# A helical minibinder against a Bacteroidota peptidase S24/S26 domain protein

Target, a peptidase S24/S26A/S26B/S26C domain-containing protein from Bacteroidota: MLQLLSERENEMYEPLQQPGATSGFPSPAQDYTQKRLHISQLLITDPTNTHYFRARGEELNKFHIRDNNILIVDKSIRLYHGATVICHAEGTWMIREVLLHQQDVLLSDKQNNLINLRHTQTRYTLWGVITWTCHNLHK

Starting binder, 75 residues: NEKLFKRKNKLYRKSEKKKNKKVDKARKKAEKKGKSEETNAEYYKALAKIYKKHRKEAFKLNDKYEELEEKAENQ

The two are predicted to dock like this:
């Protein structure tokens, strides 16, 4: 199950800026906030097009996505063969692998489901490319 | 061209497996060190490098096979 994180929830996952990066040289050695990794600065190429999803359950193990992993999605990244995408169809969010074959775009669930977008009657919206998976430490 | 498609898939799967192995290794190393801000920062920096390198490799493979597929179509 996928849950789109709200703008308020995104703020909870981006609580830390890099305050030490604004100081002159040399930086204070004892500022713990300088040592913290701010995930949005490492993973976001275009903040306007970047969104966060939380994965629930173990259905996505074939994509190397575990329960409670955070998925960073960038809507500005072009489709490419082998990309993992979040897409939407008939009110449901899902994750698929993109396979490019000649002029066809195929969506694979890495199991038994393979959809050719050129030949399907179901309307799929390819919403964005998953750029990162934040794999939890210590549950 | 079915032959090109199958080879392309094989190479992407190999690259993906390499990325997943590195992710798992980085996670296990961080878990072994224990919980701290320094360990978390080190781990997320390692993840950033792994995912960035994998995406660059995927783009290179895409460019290569796009060129090969165009050439095969044009003869």
């Amino acid at each position: 199950m996928l849950q789109l994180l709200s703008e308020r929830e995104n703020e909870m996952y981006e609580p830390l800026q890099q305050p030490g990066a604004t100081s002159g040289f040399p930086s204070p050695a004892q500022d713990y906030t300088q040592k913290r990794l701010h995930i949005s600065q490492l993973l976001i190429t275009d903040p306007t097009n970047t969104h966060y999803f939380r994965a629930r359950g173990e259905e996505l193990n074939k994509f190397h996505i575990r329960d409670n992993n955070i998925l960073i999605v960038d809507k500005s990244i072009r489709l490419y063969h082998g990309a993992t995408v979040i897409c939407h169809a008939e009110g449901t969010w899902m994750i698929r692998e993109v396979l490019l074959h000649q002029q066809d775009v195929l969506l694979s669930d890495k199991q038994n489901n393979l959809i050719n977008l050129r030949h399907t009657q179901t309307r799929y919206t390819l919403w964005g490319v998953i750029t990162w998976t934040c794999h939890n430490l210590h549950k | 061209n079915e032959k090109l498609f199958k080879r392309k898939n094989k190479l992407y799967r190999k690259s993906e497996k390499k990325k997943n192995k590195k992710v798992d290794k980085a996670r296990k190393k961080a878990e072994k060190k224990g919980k701290s801000e320094e360990t978390n920062a080190e781990y997320y920096k390692a993840l950033a490098k792994i995912y960035k390198k994998h995406r660059k490799e995927a783009f290179k493979l895409n460019d290569k096979y796009e060129e090969l597929e165009e050439k095969a179509e044009n003869q």

The site combines strands and loops. Binder helix 1 runs past the target's His101, His81, Glu97 and His64, while helix 2 lies against its Tyr80, Trp132 and His135.

Structures and outcomes here are computational: a prediction, not an experiment, decides each ranking. Every step mutates the parent sequence, the best binder so far, and is compared with it. Mutations carry forward only where stated.

## Helix 1 and the target's His81

Step 1 pairs K8F with N9D in helix 1 and ranks level with the parent. Phe8 keeps the lysine's packing on target His81 but drops its hydrogen bond to the backbone of target Leu100. Asp9 hydrogen-bonds to His81 as the asparagine does, so much of the local arrangement survives.

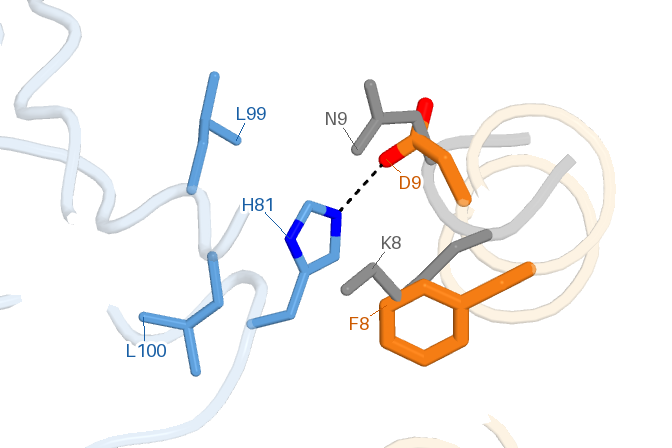
K8F and N9D near target His81, Leu99 and Leu100, with old side chains gray, new ones orange and target residues blue. These views use one predicted model apiece and draw its polar contacts as dashes; the text follows the consensus of the predictions, so the two can differ.

Step 2, E2W with R13Y, leaves the ranking about the same. Binder position 2 trades a hydrogen bond to target His101 for packing on it. Tyr13 loses the arginine's salt bridge to target Glu97, but also removes a positive charge near target Lys110; these effects may cancel.

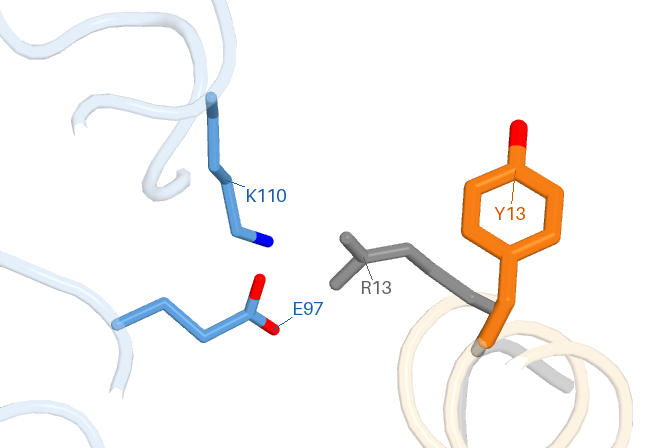
R13Y near target Glu97 and Lys110.

In step 3, K8T makes no real difference to the rank. The short threonine holds neither of the lysine's contacts with target His81 and Leu100, which suggests both are dispensable.

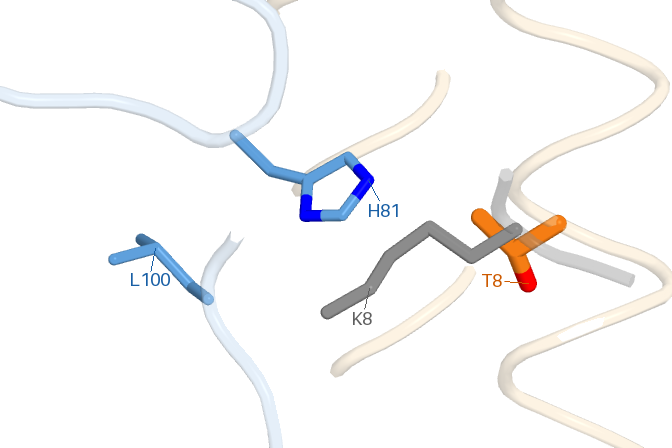
K8T near target His81 and Leu100.

Step 4 brings F5M and N9Y, and the design holds its place. Binder Phe5 packs against target His81, Leu99, Leu100 and His101, whereas methionine reaches only His101. Tyr9 gives up the hydrogen bond to His81. This end of helix 1 seems able to shed several contacts at little cost.

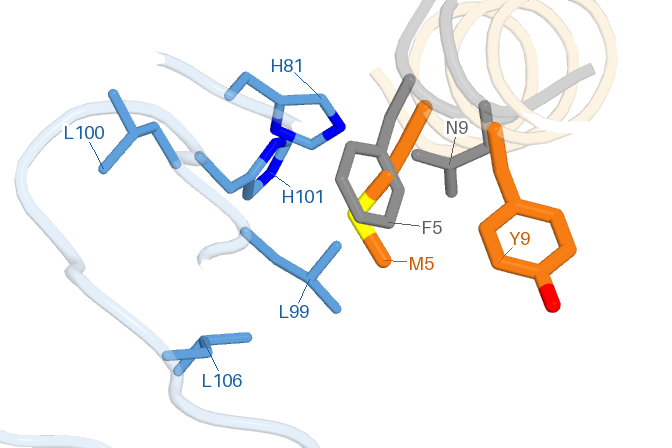
F5M and N9Y near target His81, Leu99, Leu100 and His101.

## Along both helices

Step 5 combines E16R, E37L and R55N and ranks far lower, with no reliable placement on the target. In the parent, binder Glu16 forms a salt bridge with target Lys110, and binder Arg55 packs on target Tyr80 and Thr131 and hydrogen-bonds to the latter's backbone. Binder Glu37 only grazes the target. Reversing the charge at 16 or shortening 55 could each explain the fall.

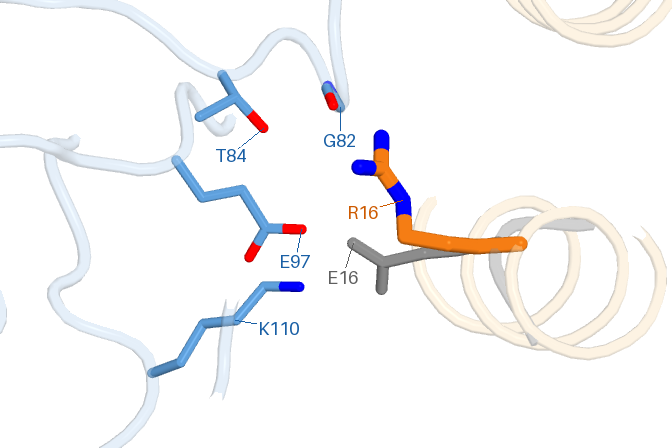
E16R overlaid on the parent's pose, near target Glu97 and Lys110.

Step 6, E31M in helix 1, ranks higher and becomes the parent sequence. The glutamate has no lasting target contact, while methionine just brushes target Leu137. Binder Arg27 also gains a hydrogen bond to the backbone of target Asn136. An uncharged, greasy side chain may suit the leucine's surroundings, though so light a touch hardly explains the gain.

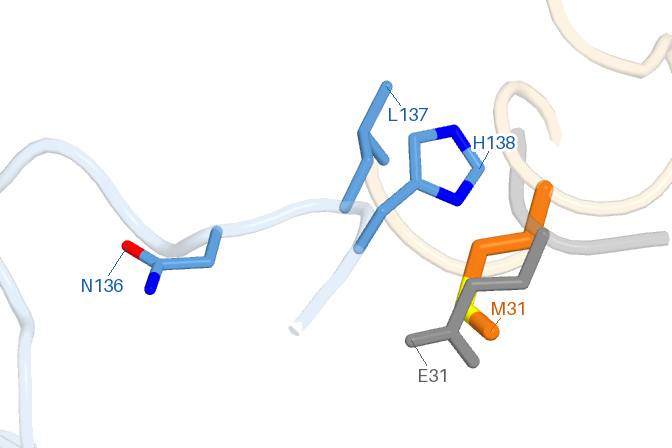
E31M near target Asn136, Leu137 and His138.

With L47E, step 7 ranks much lower, and the binder cannot be placed with confidence. The parent's Leu47, in helix 2, packs on target Trp132 and His135. Glutamate probably fails because it puts a charge, costly to strip of water, into a hydrophobic contact.

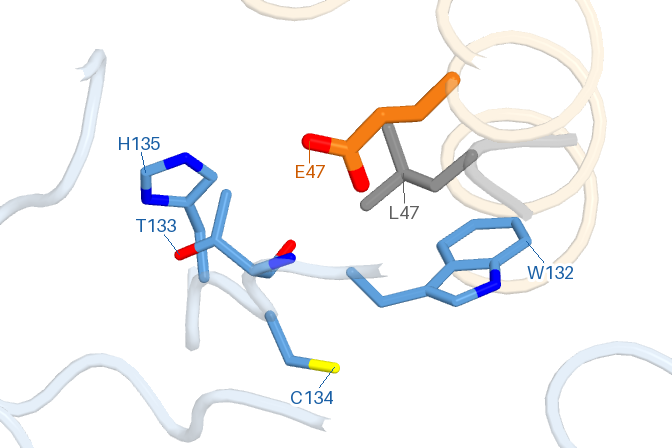
L47E near target Trp132, Cys134 and His135.

Step 8 makes N62D, which also ranks far lower and leaves the pose uncertain. Binder Asn62 packs on target Tyr80 and His81 and hydrogen-bonds to the His81 backbone. Aspartate has nearly the same shape but is charged and lacks a side-chain hydrogen-bond donor, so chemistry rather than size is the likely cause.

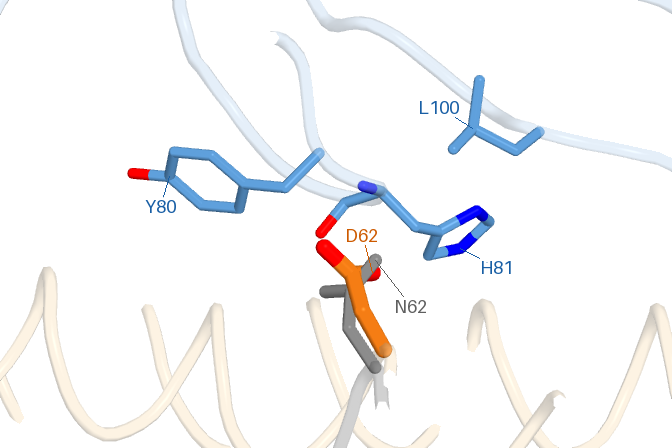
N62D overlaid on the parent's pose, near target Tyr80 and His81.

## Packing around the target's His81, Tyr80 and Trp132

Step 9, K8H with Y12L, ranks higher, and both mutations join the parent sequence. His8 stays on target His81 without the lysine's bond to Leu100. Leu12 also packs on His81 but lacks the tyrosine's contact with target Gly82. Farther away, binder Leu47 picks up target Cys134. The mutated positions lose contacts, so the gain has no clear structural explanation, and neither mutation can claim it alone.

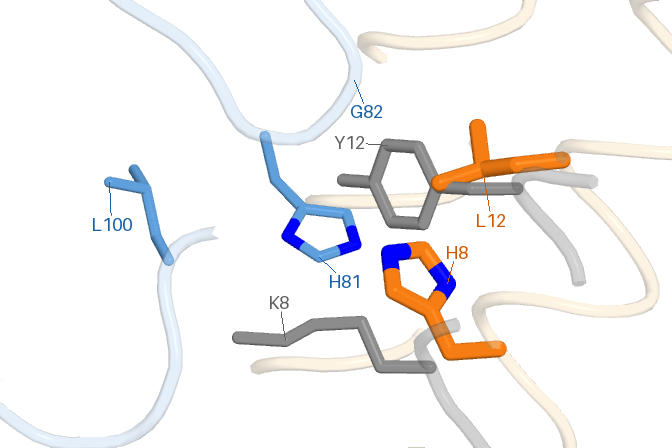
K8H and Y12L near target His81, Gly82 and Leu100.

Y44L, in step 10, ranks alongside the parent. Tyrosine here in helix 2 packs on target Leu42 and Cys134, and leucine on Leu42 and Trp132. One hydrophobic contact replaces another, apparently with no need for the ring or its hydroxyl.

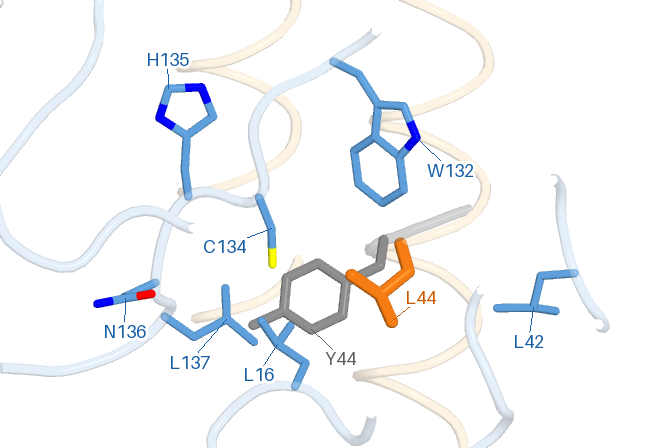
Y44L near target Leu42, Trp132 and Cys134.

Step 11 tries F5H, and the rank stays about where it is. Histidine keeps the phenylalanine's packing on target His101 but not on His81, and binder Glu2 loses its hydrogen bond to His101. As in step 4, reduced contact here is tolerated.

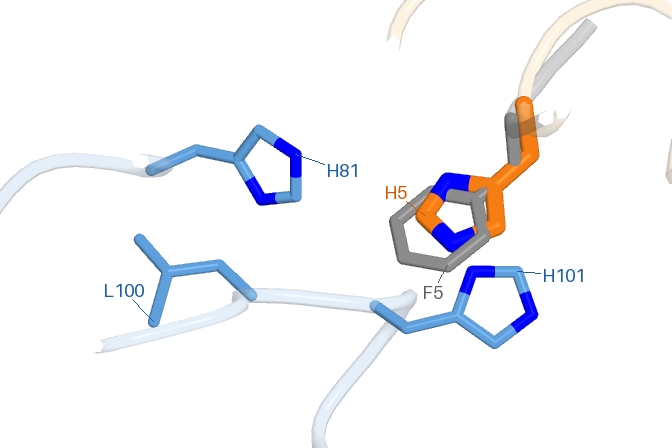
F5H near target His81, Leu100 and His101.

In step 12, A41K, F59M and N62T together rank higher, and all three are carried forward. Met59 extends the phenylalanine's packing on target Tyr80 to target Arg78. Thr62 keeps the hydrogen bond to the target's His81 backbone and packs on Tyr80 and His81, which this parent's asparagine no longer does. Lys41 makes no stable contact, where alanine grazes target Leu42. Closer packing around Tyr80 is a plausible reason, though no mutation is isolated. Unlike aspartate, threonine remains a neutral donor.

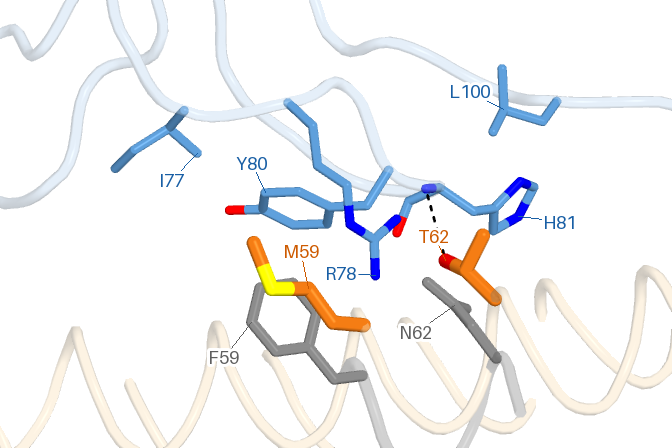
N62T and F59M near target Arg78, Tyr80 and His81.

## From the target's His101 to its 131–137 stretch

Step 13 introduces N9L and R27Y and ranks lower. Leu9 only skims target His81 and Leu99, where asparagine hydrogen-bonds to His81. Tyr27 packs on target His135 and Leu137 but forfeits the arginine's bond to the Asn136 backbone. Since step 4 tolerates losing the bond at position 9, suspicion leans toward position 27, although the parents differ.

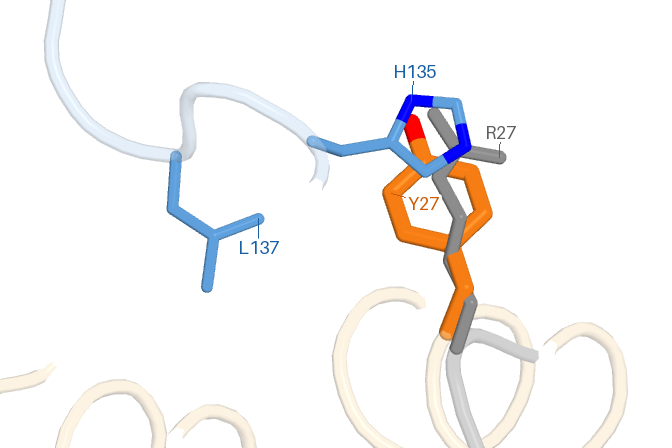
R27Y near target His135 and Leu137, with the parent overlaid on the new pose.

F5Q, H8Y and N20T make up step 14, which ranks far lower. Gln5 retains target His101 and hydrogen-bonds to the Leu100 backbone, but leaves His81 and Leu99. Tyr8 and Thr20 keep only faint contact with target His81 and His64, respectively, and binder Asp24 loses its hydrogen bond to His64. Positions 5 and 8 accept other changes, so the cause may be the loosening at His64 or the accumulated losses.

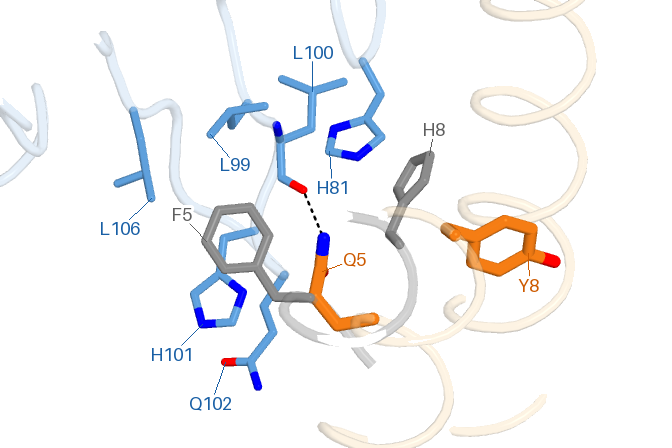
F5Q and H8Y near target His81, Leu99, Leu100 and His101.

Step 15, E16Q with Y44P, drops far below the parent and yields no dependable pose. Glutamine cannot form the salt bridge from binder Glu16 to target Lys110. Proline replaces a tyrosine resting on target Cys134 and lacks the backbone NH that a helix needs. As leucine is accepted at 44, distortion of helix 2 is a reasonable guess, but the lost charge may also matter.

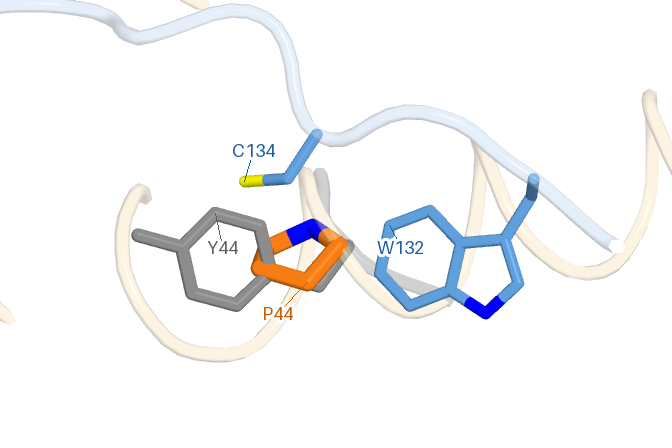
Y44P overlaid on the parent's pose, near target Trp132 and Cys134.

Step 16 joins F5V to Y51R and ranks much lower, with the binding position unresolved. Valine shortens binder Phe5, which covers target His81, Leu99 and His101. Arginine replaces binder Tyr51, which packs on target Trp132 and Thr133 and hydrogen-bonds to His135. Given the tolerance for methionine and histidine at 5, a charge in place of Tyr51 is the likelier cause, though untested alone.

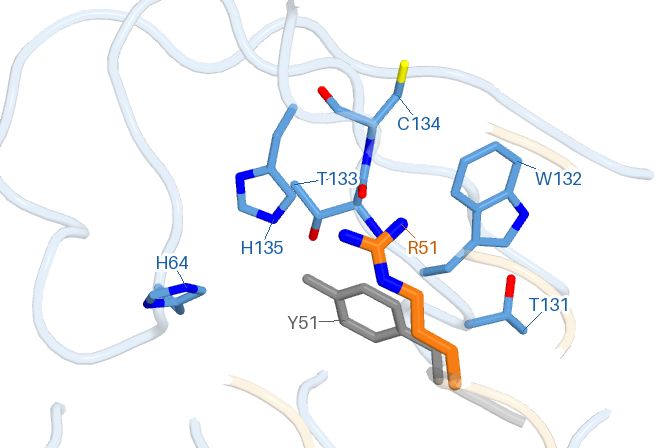
Y51R overlaid on the parent's pose, near target Trp132, Thr133 and His135.

Step 17, L12I with Y44L, ranks about even with the parent. Ile12 keeps target His81 but loses Gly82, which this parent's leucine reaches. Leu44 exchanges target Cys134 for Ile39, Leu42 and Trp132. Both swaps preserve hydrophobic packing, which may be why little changes.

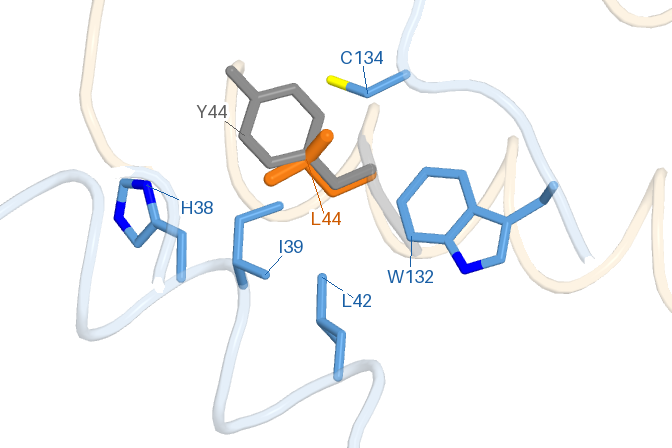
Y44L near target Ile39, Leu42, Trp132 and Cys134, with the parent overlaid on the new pose.

## What the target favors

The best design comes from step 12 and carries K8H, Y12L, E31M, A41K, F59M and N62T. It ranks far higher than the start, and its predicted interface is confident.

Final binder: NEKLFKRHNKLLRKSEKKKNKKVDKARKKAMKKGKSEETNKEYYKALAKIYKKHRKEAMKLTDKYEELEEKAENQ

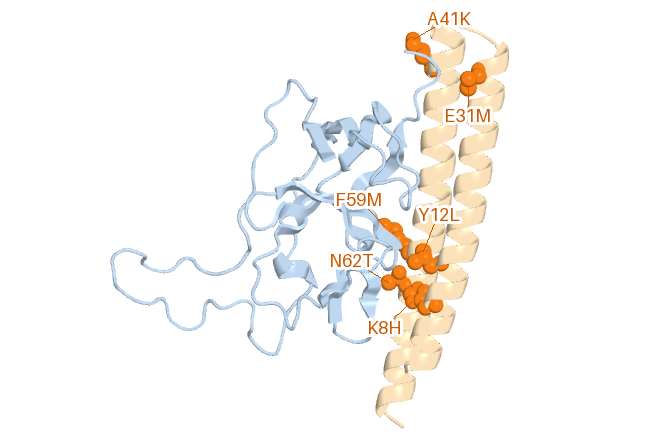
The final complex, with the target pale blue, the binder pale orange and side chains that differ from the start as orange spheres.

The clearest preferences in the predictions lie on binder helix 2. They favor a hydrophobic residue such as Leu47 against target Trp132 and Cys134, and a neutral hydrogen-bond donor such as Thr62 beside target Tyr80 and His81. An acidic residue at either position sharply lowers the rank. Binder Tyr51, Arg55 and Met59 complete this face, though they are tested only in combinations. Position 44 takes tyrosine or leucine.

On helix 1, the predictions favor methionine over glutamate at 31, near target Leu137. Less certainly, they support keeping binder Glu16 opposite target Lys110, Arg27 at the target's Asn136 backbone, and Asn20 and Asp24 at target His64. Binder positions 5, 8, 9 and 12 accept several side chains around target His81 and His101. Beyond acids at 47 and 62, the changes to avoid are probably proline within helix 2, a charge at 51, and weakening several helix 1 contacts at once.